# Shaping a nanobody against a DUF2116 family Zn-ribbon domain-containing protein

Target sequence: MKEPIGYCLQCEGPIYVGRSIKKFCNPECKDKYNNAIKIKEQQEINKVDTALRRNRRALKKLYNPKKSDLLFTREELIKAGYEFGFHTHFVITRANRHELTFCYDYGYREVVKDKYQLYPSFSKVQLKDGRIYEIT

Starting nanobody: QVQLQESGGGLVQAGGSLRLSCAASGSLESMFLVGWYRQAPGKLRELVAAIIGQDDIYYADSVKGRFTISRDNAKNTVYLQMNSLKAEDTAVYYCNAEQNRNPFGTDYWGQGTQVTVSS

Numbering runs sequentially along each chain, without an antibody scheme. The site spans target strands and loops, with a hydrophobic patch (L71, V111, V112), basic residues (R109, K113, K115), a polar pair (N96, H98) and a stretch rich in rings (Y119, P120, F122). All structures and binding outcomes here are computed rather than measured.

## CDR2 and the CDR3 tip

What happens with Y to N at position 58 and F to I at 104? Predicted binding is essentially unchanged, and the starting nanobody remains the working design. N58 stays against target V112 and trades contact with target K113 for a hydrogen bond to K115. I104 loses the ring's contacts with target T93, F122 and E134, so gain and loss may cancel.

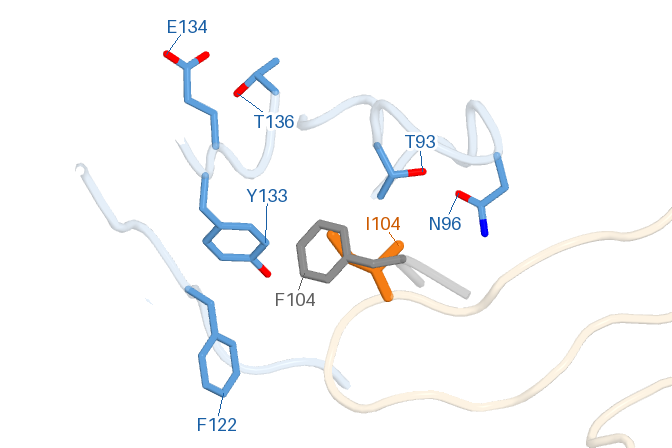
F to I at 104 (old side chain gray, new orange), with target T93, F122, Y133 and E134 in blue. Each close-up shows one of several predicted models, with close polar atoms joined by dashes; a bond that most other predictions lack is treated as absent in the text.

How about Y to I at 58 with N to I at 102? Computed binding goes down. Y58 lay against target V112 and K113, while N102 only grazed target Y119. The variant cannot be placed reliably, leaving the cause open.

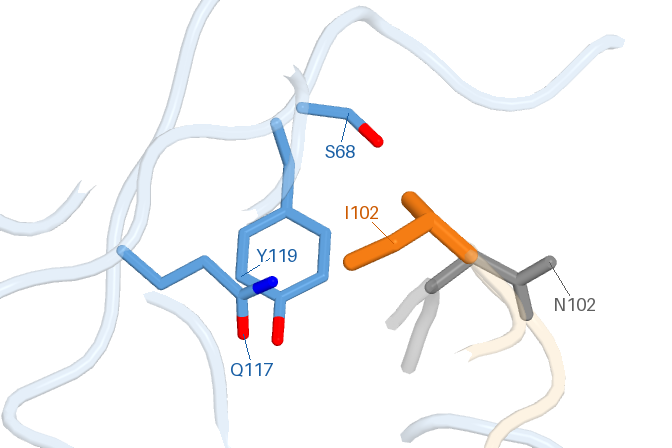
N to I at 102, with target S68, Q117 and Y119.

What follows from Y to R at 58, F to L at 104 and D to Q at 107? Predicted binding is greatly reduced, and no dependable complex emerges. Arginine may be repelled by target K113, and glutamine may disturb the hydrogen bonds D107 made to target N96 and H98.

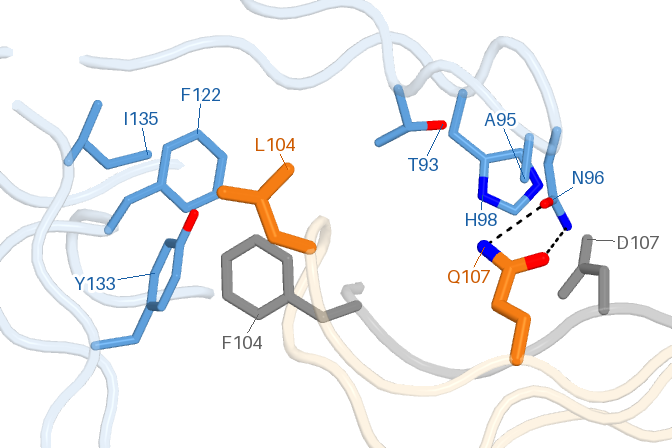
F to L at 104 and D to Q at 107, with target T93, N96, H98 and F122.

What do N to G at 102 and T to V at 106 do? Predicted binding is improved, and both enter the working design. G102 still only brushes target Y119, and V106 gains a faint contact with target A95 and N96. The nanobody shifts, bringing its E98 against target H98 while shedding some CDR3 contacts. The contacts do not clearly explain the gain; loop shape may matter.

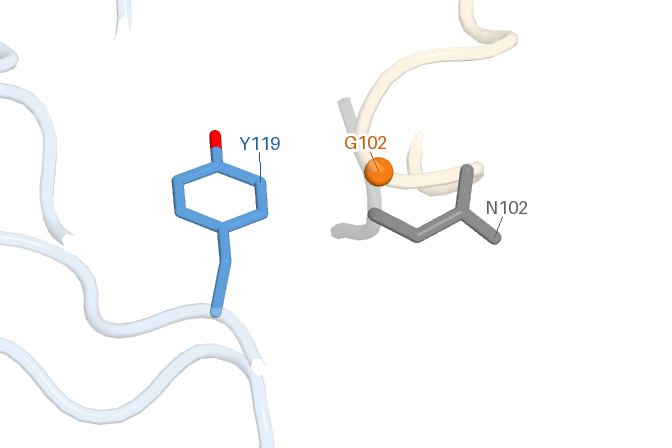
N to G at 102, with target Y119.

## CDR3 and the hydrophobic patch

How do G to Y at 105 and D to F at 107 fare? They are computed to be strongly unfavorable, with no trustworthy placement. G105 made a backbone hydrogen bond to target N96, and D107 bonded to target H98. Two large rings probably crowd this polar spot.

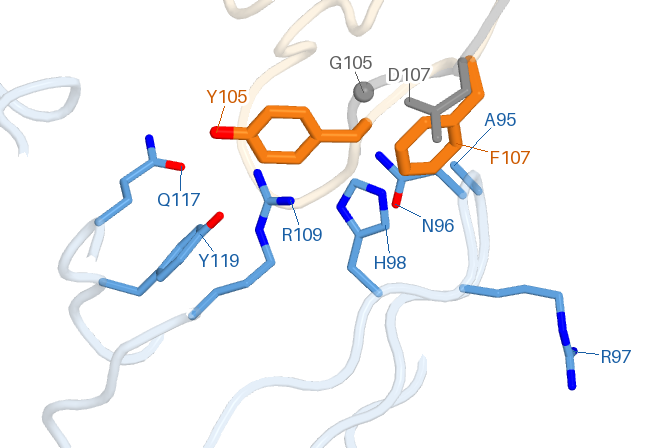
G to Y at 105 and D to F at 107, overlaid on the earlier pose beside target N96 and H98.

What about F to T at 32 with D to S at 56? This is a much poorer predicted binder. F32 rested on target D69, V111 and Q117, a surface that threonine seems too short to cover. Position 56 stays marginal near target K115, and binder D61 loses its salt bridge to target K113.

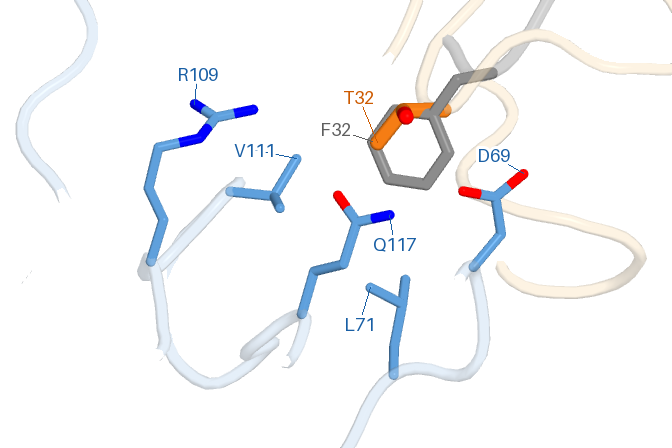
F to T at 32, with target D69, V111 and Q117.

What comes of Y to F at 58, P to G at 103 and G to Q at 105? Predicted binding is reduced. In a shifted pose, F58 keeps its contact with target V112, and Q105 hydrogen-bonds to target H98 and Y119 in place of N96. Losing proline's stiffness and its fit against target Y119 and F122 may outweigh those new bonds.

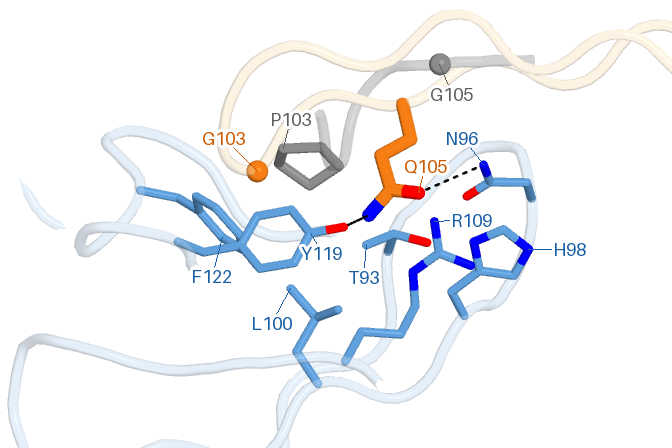
G to Q at 105 and P to G at 103, with target N96, H98, Y119 and F122.

And L to A at 33 with G to V at 105? Computed binding goes down sharply, and the bound arrangement is uncertain. L33 only skimmed target V111 and V112, though it may support CDR1. Branched valine may distort the backbone where G105 bonded to target N96.

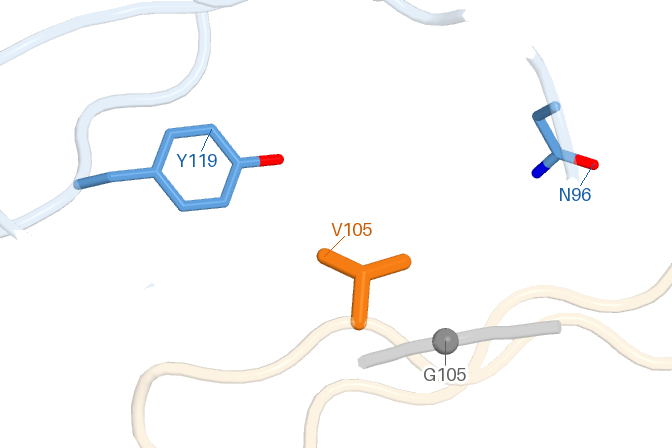
G to V at 105, with target N96 and Y119.

What is the effect of I to L at 52, N to L at 100 and G to S at 105? Computed binding goes up, and all three are carried forward. L52 keeps target V112 but leaves L71, and L100 settles against target D69, which asparagine hardly reached. S105 retains the backbone bond to target N96 and adds a side-chain bond, suggesting that a small polar residue fits here. As the pose shifts, G102 bonds to target S68, F32 meets target L71, and P103 moves from target Y119 and F122 to P120.

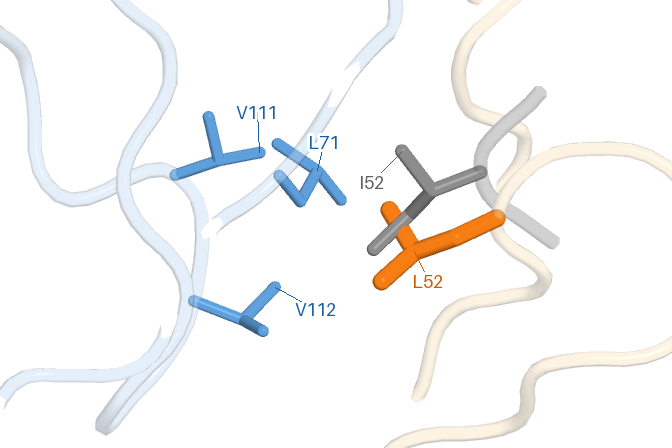
I to L at 52, with target L71, V111 and V112.

## Around CDR1

What happens with L to F at 33, L to E at 100 and D to N at 107? The set is predicted to weaken binding greatly and gives no reliable pose. L100 lay on target D69, so glutamate there could meet charge repulsion. Asparagine may also upset the bonds from D107 to target N96 and H98.

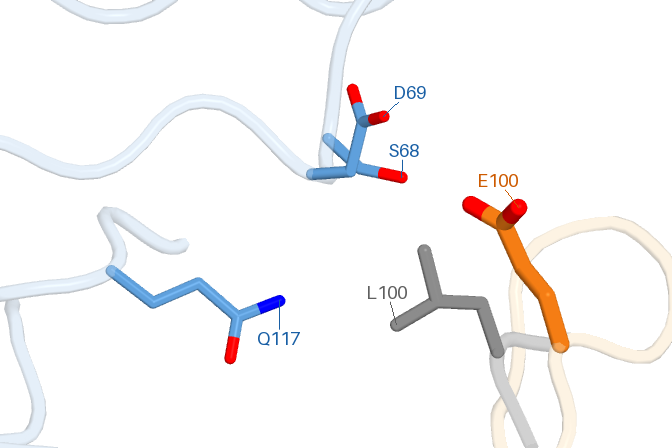
L to E at 100, overlaid on the earlier pose beside target S68, D69 and Q117.

How about L to I at 33 with P to S at 103? The result is a poorer predicted binder. I33 makes firmer contact with target V111, but F32 loses its own contact there. S103 still touches target P120, yet D107 loses its bond to target H98, perhaps because the loop loosens without proline.

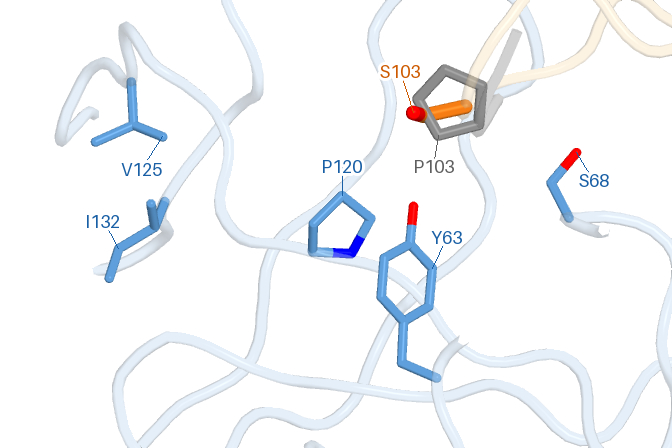
P to S at 103, with target Y63, S68 and P120.

What do F to Y at 32 and L to F at 52 bring? Predicted binding is sharply reduced. Y32 hydrogen-bonds to target Q117 and the D69 backbone, but leaves target L71 and V111. F52 spreads onto target L71 and K115, while binder D56 loses its salt bridge to that lysine. The new contacts apparently fail to repay those lost.

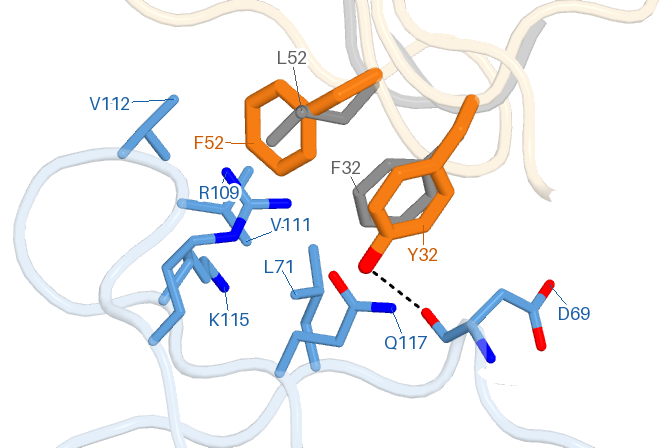
F to Y at 32 and L to F at 52, with target D69, L71, V111, K115 and Q117.

## The charged contacts and their neighbors

What follows from D to Q at 56, E to L at 98 and D to S at 107? Computed binding goes down steeply, with no credible placement. These acids paired with target K115, R109 and the N96/H98 site, respectively. Removing them together probably spoils the match to this basic surface.

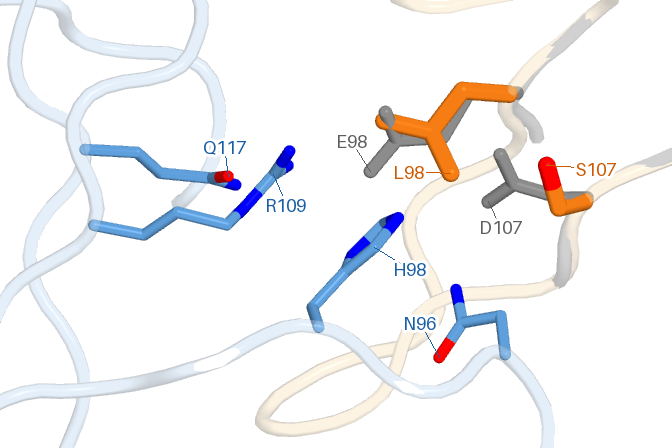
E to L at 98 and D to S at 107, overlaid on the earlier pose beside target N96, H98 and R109.

How do Y to V at 58 and E to N at 98 fare? They are computed to be highly unfavorable, and the pose is unresolved. Short, neutral asparagine cannot reproduce the salt bridge to target R109, and valine may cover target V112 and K113 less well than tyrosine.

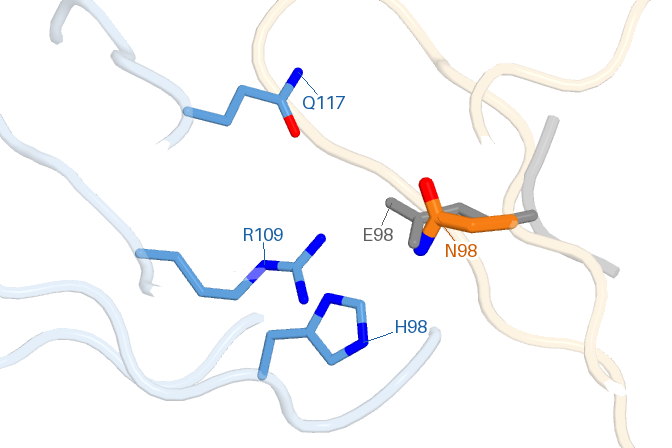
E to N at 98, with target H98, R109 and Q117.

What about L to D at 52 with D to E at 107? The pair is predicted to weaken binding substantially. D52 gives up the hydrophobic contact with target V112. E107 still touches target N96 but loses the hydrogen bonds to it and to H98, suggesting that length matters even when charge is kept.

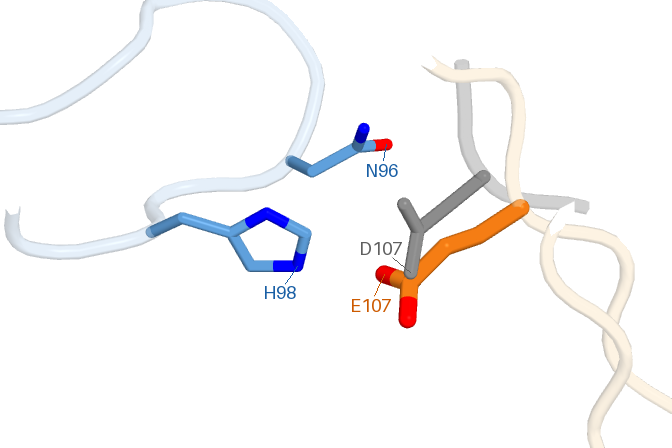
D to E at 107, with target N96 and H98.

And L to T at 52 with E to K at 98? This is a far poorer predicted binder, without a convincing pose. Threonine offers target V112 less hydrophobic surface, and lysine likely turns attraction to target R109 into repulsion.

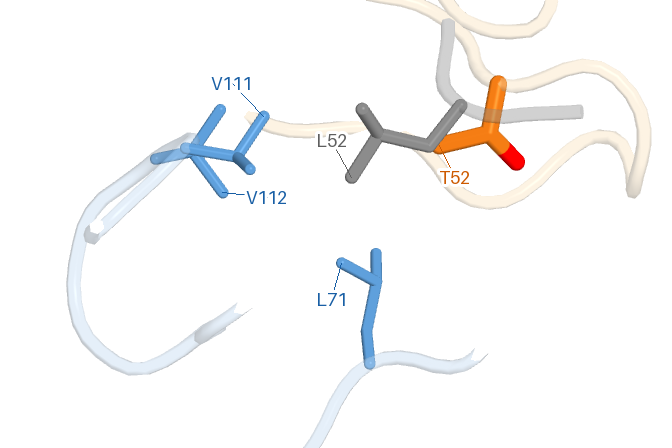
L to T at 52, overlaid on the earlier pose beside target L71, V111 and V112.

## The surface around target F122

What comes of P to I at 103 and F to D at 104? Predicted binding is reduced. I103 keeps target P120 and adds F122, but D104 leaves that ring for target T93 and sits near the like charge of target E134. Repulsion may contribute, as may lost bonds from G102 to target S68 and from D107 to target N96.

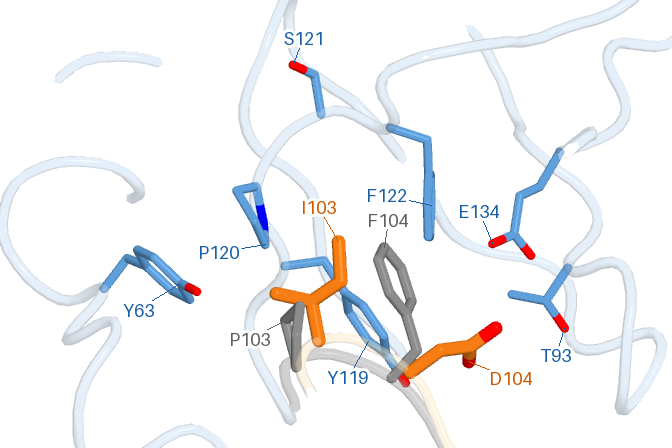
P to I at 103 and F to D at 104, with target T93, P120, F122 and E134.

What do D to E at 56 and F to L at 104 do? They are predicted to strengthen binding, and both join the working design. E56 preserves the salt bridge to target K115, while L104 keeps target F122 and also reaches E134. Binder L100 gains contact with target S68, though D107 loses its bond to target N96. Neither change can be credited alone.

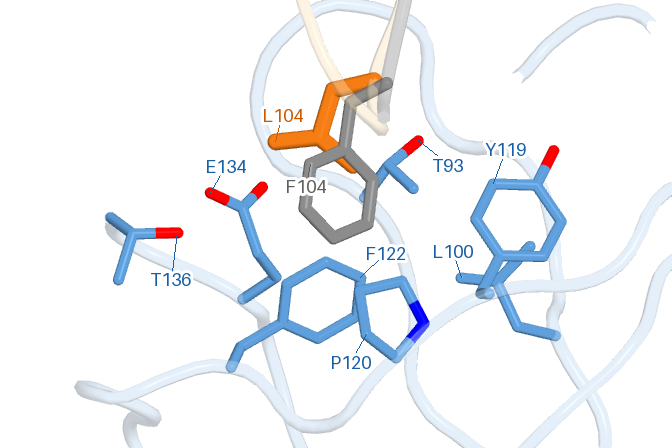
F to L at 104, with target T93, F122 and E134.

## The whole interface

The best design, a far better predicted binder than the start, carries L52, E56, L100, G102, L104, S105 and V106: QVQLQESGGGLVQAGGSLRLSCAASGSLESMFLVGWYRQAPGKLRELVAAILGQDEIYYADSVKGRFTISRDNAKNTVYLQMNSLKAEDTAVYYCNAEQLRGPLSVDYWGQGTQVTVSS

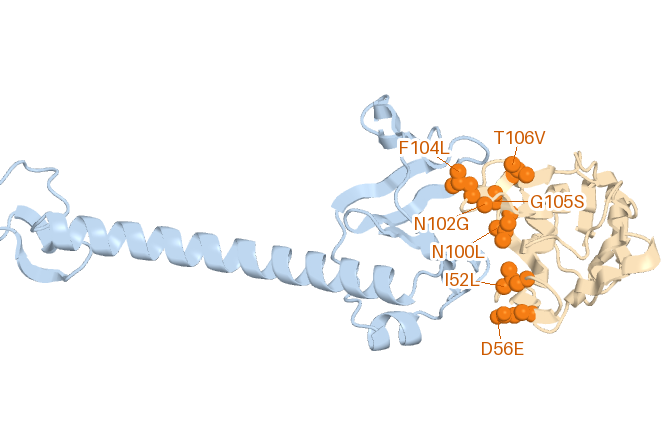
The final complex, with the target pale blue, the nanobody pale orange and its changed side chains as orange spheres.

Because changes came in groups, preferences at single positions are inferences. The predictions favor covering the target's hydrophobic patch with binder F32, L47, Y58 and an aliphatic residue at 52. They favor acids at binder 56, 61 and 98, facing target K115, K113 and R109, and aspartate at 107 beside target N96 and H98. Elsewhere in CDR3, they favor leucine at 100 and 104, glycine at 102, proline at 103 and a small residue such as serine at 105.

The predictions disfavor polar replacements at binder 32 or 52, bulky or branched residues at 105, replacing E98 or D107, and placing acids next to target D69 or E134.